Our target was SPG_1313, a UPF0342 protein from Streptococcus pneumoniae serotype 19F. Its binding site lay across helices and a connecting loop, and the binder was an antibody Fv. Nothing here rests on measurement: every structure and outcome was computed.

Here is the target: MSNIYDSANELSRGLRGLPEYKAVKAAKDAIAADAEASKIFTEYLAFQEEIQKLAQTGQMPDASFQAKMEGFGKQIQGNSLLSEFFTKQQQLAIYLSDIEKIVFEPVSELLK

And here is the starting binder: VH: EVTLKESGPALVKPTQTLTLTCTFSGFSLSGSHVWVGWIRQPPGKALEWLANIFLIDLKAYNPSLKNRLTISKDTSKNQVVLTMTNMDPVDTATYYCARIDIILDEVWGQGTMVTVSS VL: DIQMTQSPSSLSASVGDRVTITCLASEDIHKILAWYQQKPGKAPKLLIYAADYLESGVPSRFSGSGSGTDYTLTISSLQPEDFATYYCQQDDISSSTFGGGTKVEIK

Co-folded model of the target and the binder:
Amino acid sequence: MSNIYDSANELSRGLRGLPEYKAVKAAKDAIAADAEASKIFTEYLAFQEEIQKLAQTGQMPDASFQAKMEGFGKQIQGNSLLSEFFTKQQQLAIYLSDIEKIVFEPVSELLK
Amino acid sequence: EVTLKESGPALVKPTQTLTLTCTFSGFSLSGSHVWVGWIRQPPGKALEWLANIFLIDLKAYNPSLKNRLTISKDTSKNQVVLTMTNMDPVDTATYYCARIDIILDEVWGQGTMVTVSS
Amino acid sequence: DIQMTQSPSSLSASVGDRVTITCLASEDIHKILAWYQQKPGKAPKLLIYAADYLESGVPSRFSGSGSGTDYTLTISSLQPEDFATYYCQQDDISSSTFGGGTKVEIK
């Protein structure tokens, strides 16, 4: 009888084998090989930390912050390597959301 | 591939509370570059923004309606819920949900008609 | 609360005409403005975002311009399928306002 940690590790290994996971990894590798895409990607990842701080403070973005968000959106949409990465990431996120529902269903049943 | 579907009652009596649910398919609500909004349109009239929800629990409401509106997100059900209290015949409208994204395409539901009458 | 004044409320034009629709914001909205097309019985369709960026799949005859309080949607050569109502939206995540709409009728 395997323990819950062995099952979790097996799930983790399975995720690495998914076509959706491999597609995201390939897209990320392509970004890493391109200097312009890498620079934008690194800046956007740092900006995502600023976005997450909004949740911690409970404040909606102001107009200047939204303009910065939209500026990253324009740069990402204008770069085919970045666009591909975010499209593939969304496909993986759907799969992960489905797995999350399965894993946490027992807890949801307790909370009703 | 991404779809949104509004669901709720087609008919509501004055003073009752309306609860509308937006259910997402082909998209996870866990993203940090997306928000979900509710918009309504009375028959033959202009679009009116009602509320937005961003990230985990950042919410904004139309100031003229904010005392009547509550928006919430249930990521486990892939749903966003709007509650509107004290309904009146002037609230008769088609209600839309929309996913707005700074990176991905914007997607709207087909809308659900809500009639408020005694 | 930001007011969006959209004009004209309706217009009639012939196929091939250049059509211009305007939105005036009650204060500077920093190009956080979208334009939508809506046909009867359908949900709105995004045409233009950030004042002047064309949404994917939207014909190039549509364009947006403006800054500050004054914004414009232009259809360079009106086509029969452009019969619709058009809305501007100040699209701030924390507070949003639609204009009153412009109904475009084809002669």

Numbering runs sequentially along each chain. Binder residues are marked heavy or light, and unmarked ones belong to the target. At the start, heavy CDR2 lay against the stretch around A55 and M60, heavy CDR3 reached Y44, I76 and F86, and light CDR3 met Q66.

The first mutant was light D92L, at a CDR3 aspartate that only grazed P61, A63 and Q66. Relative to the start, predicted affinity increased greatly, and the edit was kept. The leucine settled against A63, while light I32 reached E70 and heavy R99 hydrogen-bonded to Q90. Probably the small nonpolar surface of A63 suited a hydrocarbon better than a carboxylate, which is costly to strip of water.

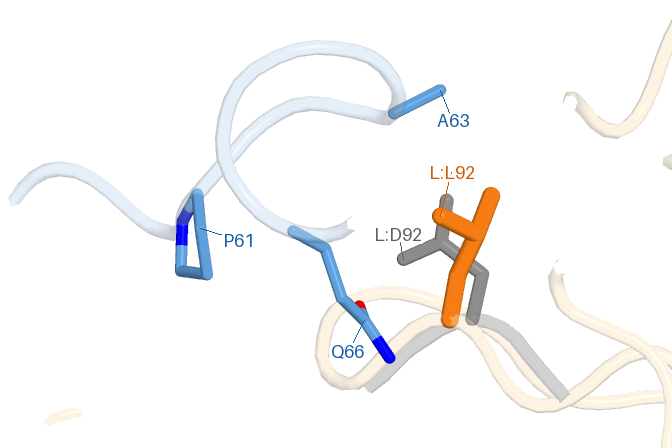
Light D92L beside P61, A63 and Q66, with the old side chain gray, the new one orange and target residues blue. Throughout, dashed lines are the polar contacts of just the one model drawn; only those that persist from model to model count as bonds in the text.

Next came heavy L55S with light K31E/Y53F/D91R. Heavy L55 had rested on I51 and A55, light K31 had brushed E70, light Y53 had leaned on K74, and light D91 had a backbone hydrogen bond with Q66. Basically, these edits pushed predicted binding slightly downward, and they were dropped. The serine hardly reached A55, and the bonds from heavy R99 to Q90 and light Y49 to Q77 disappeared. Lost nonpolar packing was one plausible cause.

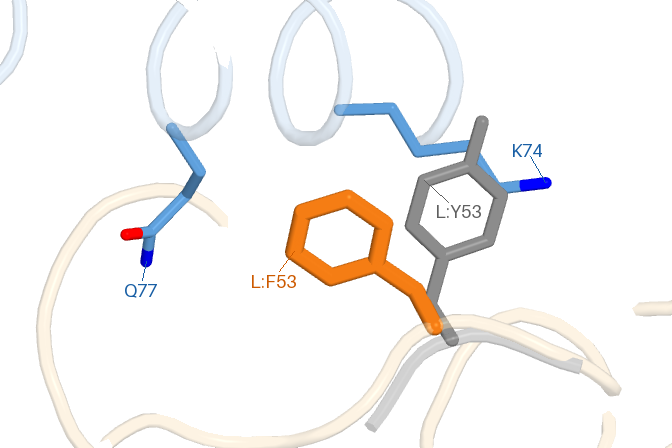
Light Y53F beside K74 and Q77.

Heavy S28L changed a CDR1 serine that had no lasting contact with the target. This mutant showed slightly better predicted binding and became the best design so far. The leucine lay across A93, I94 and S97, and backbone hydrogen bonds linked heavy G26 to Q90 and heavy S76 to K101. The larger side chain apparently extended the interface along that helix.

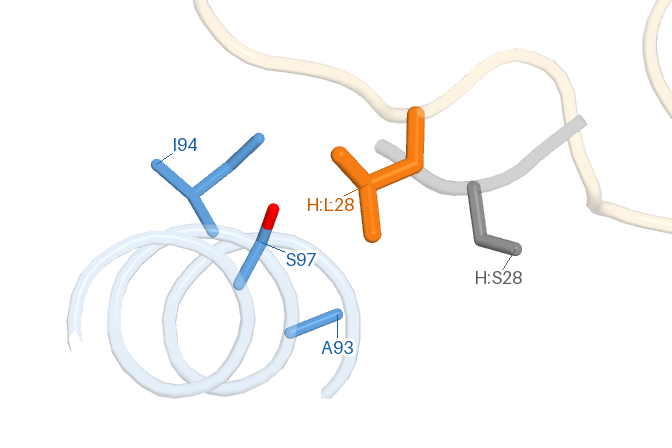
Heavy S28L beside A93, I94 and S97.

Light Y53F, now alone, took the hydroxyl off the CDR2 ring that leaned on K74. The swap left an about equally good binder in the prediction, and it was not kept. Phenylalanine touched K74 and Q77, and light D52 formed a salt bridge with K74, though the heavy G26 and heavy S76 bonds went. The ring seemed to matter more than its hydroxyl.

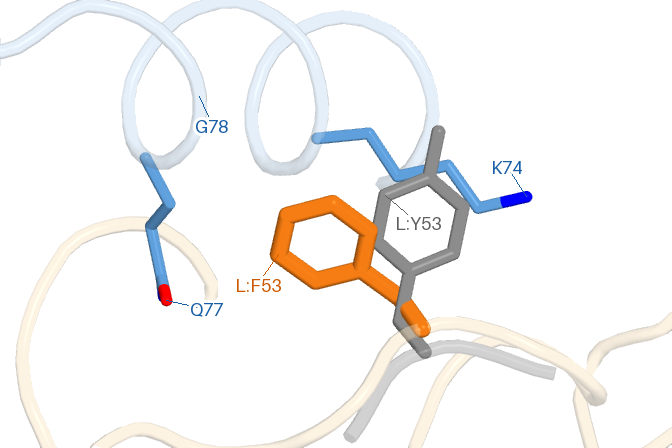
Light Y53F beside K74, Q77 and G78.

Heavy I103V shortened a CDR3 residue that sat among Y44, I76 and F86 and had a backbone hydrogen bond with Q77. As modelled, it looked like a worse binder than the best design so far and was set aside. Valine held I76 and F86 but lost Y44 and the Q77 bond, and heavy CDR1 lost contacts too. One carbon smaller, it probably filled this hydrophobic patch less well in this background.

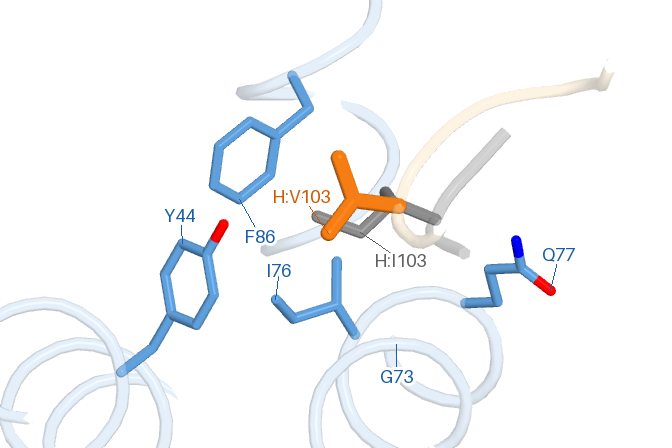
Heavy I103V among Y44, G73, I76, Q77 and F86.

Heavy L58T replaced a CDR2 leucine that spanned L54, A55, G58, Q59 and M60, where a target helix ran into the loop. Computed affinity decreased sharply against the best design so far, so leucine stayed. Threonine retained only M60, and heavy S32 let go of Q48 and I51. A short, partly polar side chain presumably could not cover that surface, and new bonds from heavy H33 to Q48 and Q52 did not compensate.

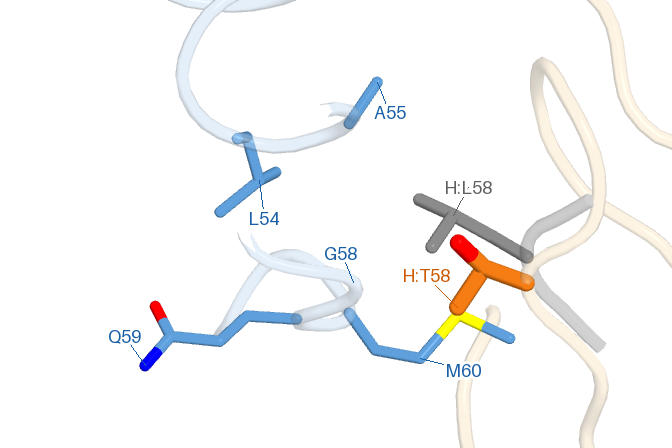
Heavy L58T beside L54, A55, G58, Q59 and M60.

The next mutant combined heavy V36L/I56M/I103V with light Y53F. Heavy V36 and heavy I56 had no stable target contacts, heavy I103 occupied its hydrophobic patch, and light Y53 met K74. Together the edits moved predicted binding essentially nowhere and were not adopted. Valine again lost Y44 and the Q77 bond, but heavy L104 reached T87 and light A50 gained a backbone hydrogen bond with K74. Such gains may have offset the valine's cost.

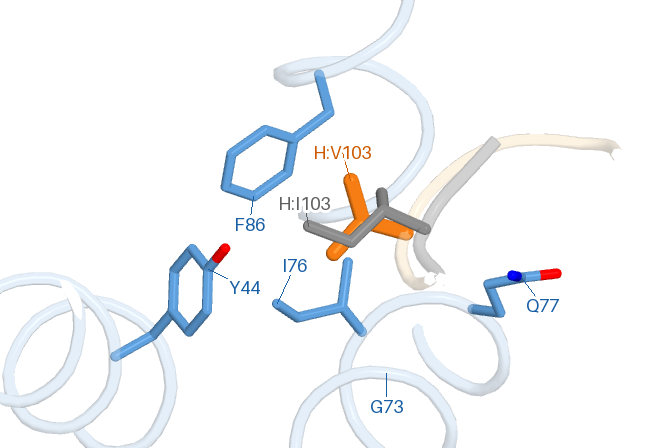
Heavy I103V with Y44, G73, I76, Q77 and F86.

Heavy L58A returned to the leucine covering L54, A55 and the target loop. The mutant showed poorer predicted binding and was discarded. Alanine, like threonine, touched only M60, again suggesting that leucine's reach mattered. Its milder penalty might have reflected heavy F54 and heavy A60 closing in on M60.

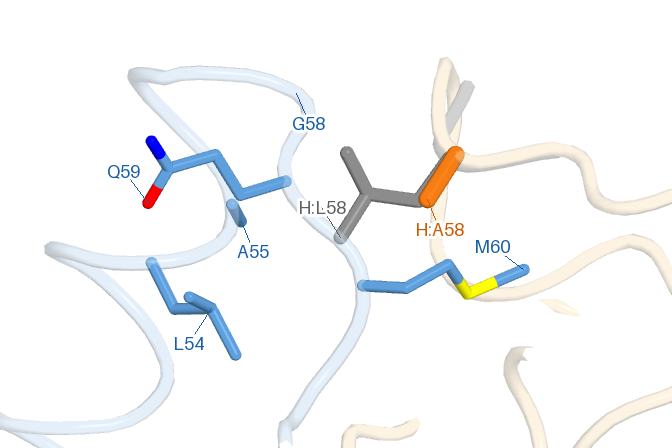
Heavy L58A beside L54, A55, G58, Q59 and M60.

Then came heavy F27S with light Y49Q/Y53E/L92N. Heavy F27 had lain against Q90, the framework residue light Y49 had hydrogen-bonded to Q77, and light Y53 and light L92 had rested on K74 and A63, respectively. Swapping these in left a far weaker binder by prediction, and none was kept. The antibody adopted a different pose, with heavy S27 and light Q49 making no lasting contact, light N92 skimming Q90, and light E53 near the like-charged D98. Trading so much aromatic and nonpolar surface for polar groups probably undermined the original arrangement.

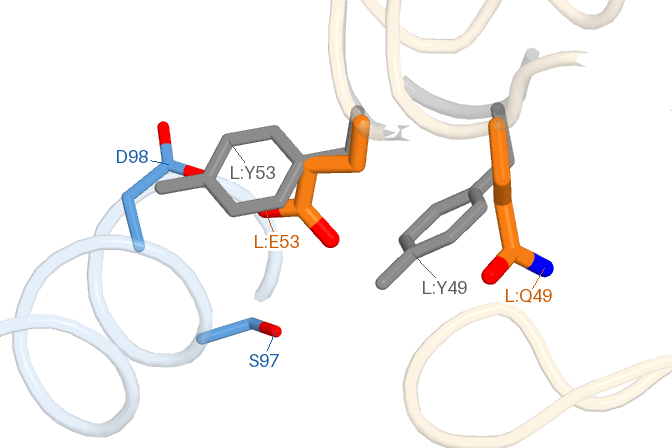
Light Y49Q/Y53E near S97 and D98, with the old binder superimposed on the new pose.

Heavy L104Q put an amide in place of a CDR3 leucine lying on F86 and Q90. In the model it looked like a worse binder than the best design so far, and leucine remained. Glutamine merely brushed Q77, F86, T87 and Q90. A polar group was likely a poor partner for the F86 ring, and it found no hydrogen bond with the target in return.

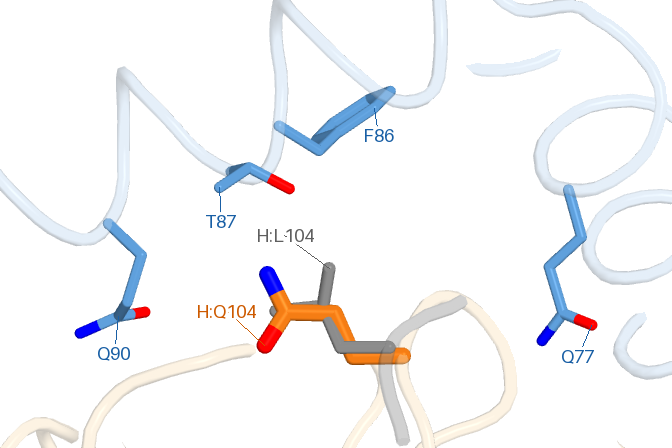
Heavy L104Q beside Q77, F86, T87 and Q90.

Heavy L28S/A60G arrived with light H30Y/K31E. Heavy L28 had covered A93, I94 and S97, and light H30 had touched A63, while heavy A60 and light K31 had only grazed M60 and E70, respectively. Predicted affinity was roughly maintained, and the best design so far stood. Serine kept only A93 and tyrosine still met A63. New contacts, including heavy H33 on F86 and a salt bridge from light D52 to K74, may have balanced the leucine's small contribution.

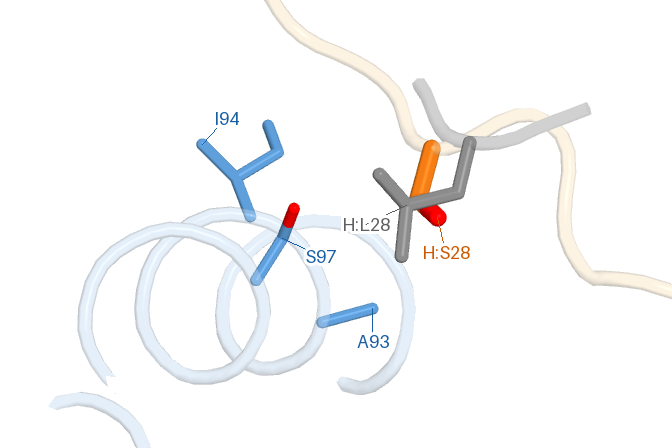
Heavy L28S beside A93, I94 and S97.

Another mutant joined heavy L55H to light H30Y/D91R/L92Y. Heavy L55 had contacted I51 and A55, light H30 and light L92 had shared A63, and light D91 had its backbone bond with Q66. This combination pushed predicted binding steeply downward and was dropped. No reliable pose emerged, so contacts could not explain the result. Crowding by larger side chains near A63 was only a possibility.

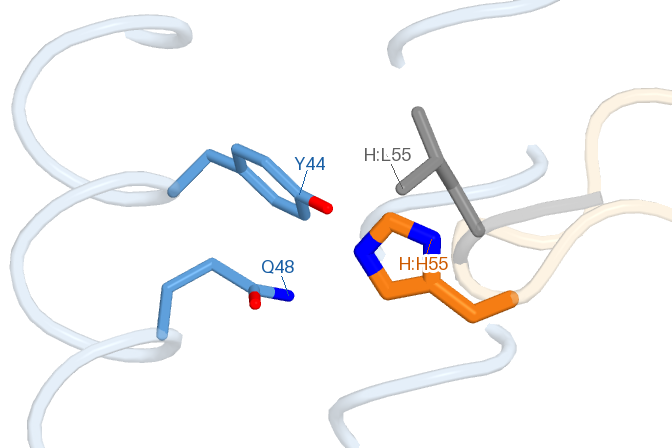
Heavy L55H near Y44 and Q48, with the old binder superimposed on the new pose.

In heavy V36L/L55I/I56M/I103V, the edits fell on the uninvolved heavy V36 and heavy I56, on heavy L55 against I51 and A55, and on heavy I103 in its hydrophobic patch. The mutant showed slightly better computed binding, and all its edits were carried forward. Heavy I55 met Q52 and A55, and heavy M56 reached Q52, A55 and Q56, although heavy L58 gave up L54 and Q59. Heavy L36 stayed off the target, and heavy V103 held Y44 this time, still without the Q77 bond. Methionine had made no stable contact when its neighbor was leucine, so the CDR2 edits may have cooperated, but neither was tested alone.

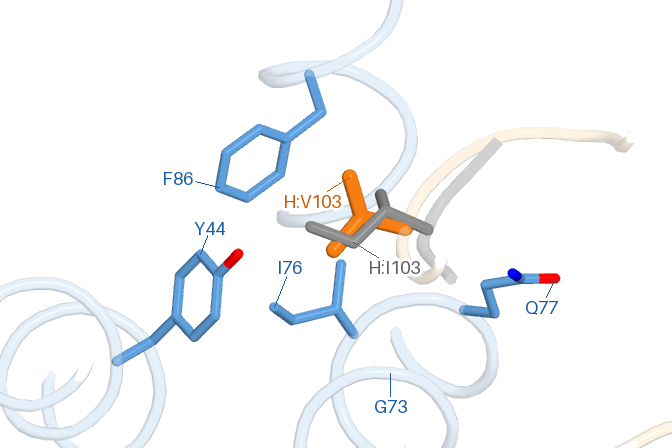
Heavy I103V amid Y44, G73, I76, Q77 and F86.

On that background came heavy L28S/V103I with light H30Y/Y53F. Heavy L28 had covered A93, I94 and S97, and heavy V103 had met Y44, I76 and F86. Light H30 had touched A63, and light Y53 had lain on K74 and Q77 while bonding to the G78 backbone. The swaps left a predicted weaker binder and were not kept. Isoleucine regained its Q77 bond, but heavy I102 lost its own, serine only skimmed Q90, and phenylalanine could not bond to G78. Those losses plausibly added up, with no single edit clearly responsible.

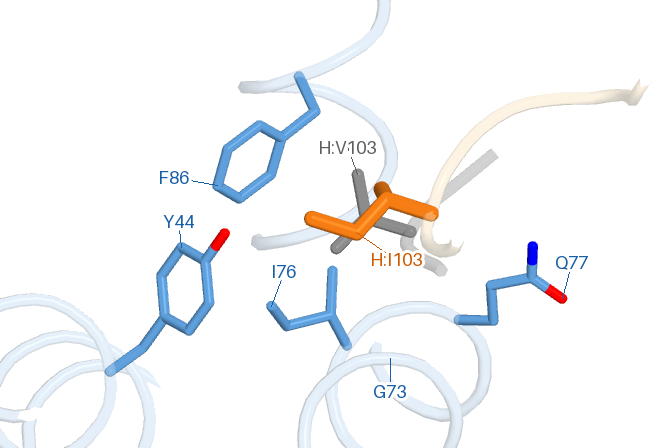
Heavy V103I among Y44, G73, I76, Q77 and F86.

Heavy A60G removed a CDR2 methyl group that scarcely reached M60. As computed, it looked neither better nor worse than the best design so far, and alanine stayed. Glycine made the same marginal contact, suggesting that the methyl contributed little.

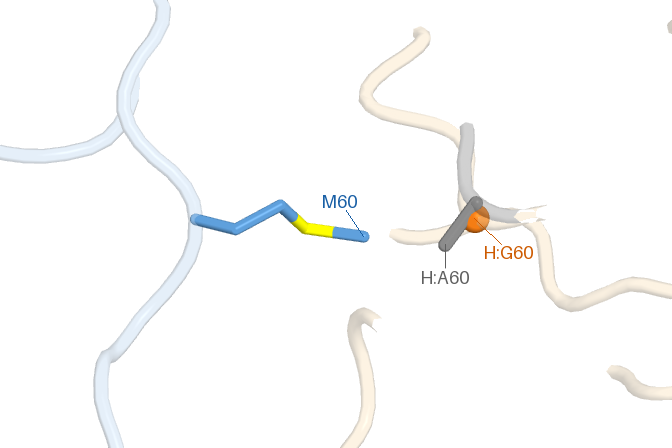
Heavy A60G beside M60.

Heavy M56G/V103I/E106D was paired with light L92D. Heavy M56 had lain along Q52, A55 and Q56, heavy V103 had occupied its patch, heavy E106 had no stable contact, and light L92 had covered A63 and Q66. Against the best design so far, predicted affinity decreased greatly, and the edits were discarded. Isoleucine recovered the Q77 bond, but heavy G56 and light D92 barely reached the target, and heavy I55 lost A55. The result fitted the earlier preference for leucine at light position 92, though losing methionine could also have contributed.

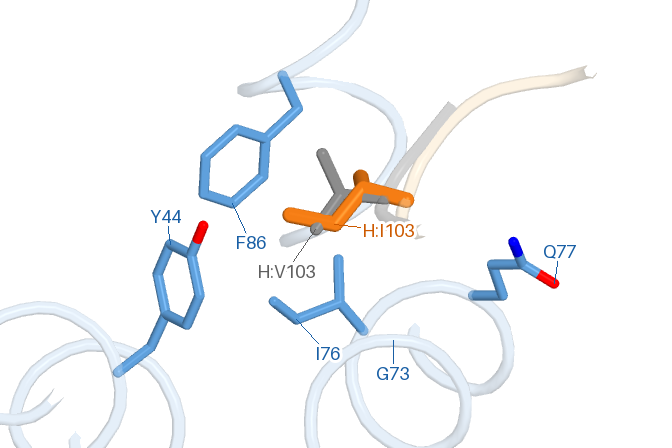
Heavy V103I with Y44, G73, I76, Q77 and F86.

The best design overall therefore carried heavy S28L/V36L/L55I/I56M/I103V and light D92L, and it was predicted to bind far better than the start, with a confidently modelled interface.

Here is its sequence: VH: EVTLKESGPALVKPTQTLTLTCTFSGFLLSGSHVWLGWIRQPPGKALEWLANIFIMDLKAYNPSLKNRLTISKDTSKNQVVLTMTNMDPVDTATYYCARIDIVLDEVWGQGTMVTVSS VL: DIQMTQSPSSLSASVGDRVTITCLASEDIHKILAWYQQKPGKAPKLLIYAADYLESGVPSRFSGSGSGTDYTLTISSLQPEDFATYYCQQDLISSSTFGGGTKVEIK

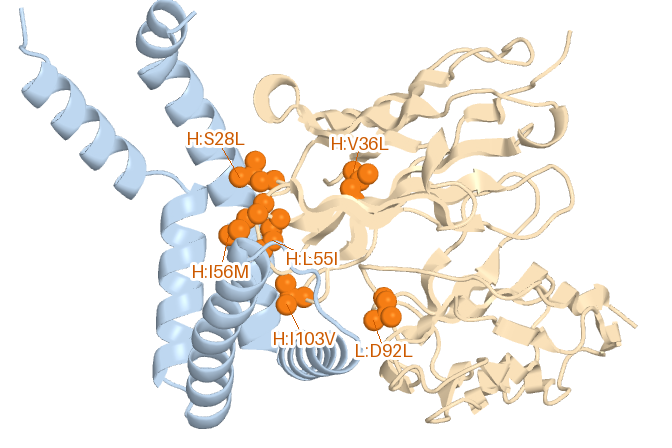
The whole final complex, with the target pale blue, the binder pale orange and side chains that differ from the start as orange spheres.

So what did this target want? The predictions favored nonpolar side chains long enough to reach its surface: leucine at light 92 against A63, at heavy 58 over A55 and M60, and at heavy 104 against F86. Leucine at heavy 28 added a little along A93, I94 and S97. Heavy 103 called for a branched hydrophobic residue spanning Y44, I76 and F86, with valine tolerated only alongside other edits. Heavy I55 and heavy M56 were favored as part of a group. Either aromatic ring tried at light 53 served against K74, and heavy 60 accepted alanine or glycine. Hydrogen bonds to Q66, Q77 and Q90 framed this packing. The predictions argued against aspartate at light 92, short side chains at heavy 58, glutamine at heavy 104, and turning several aromatic or nonpolar contacts polar at once.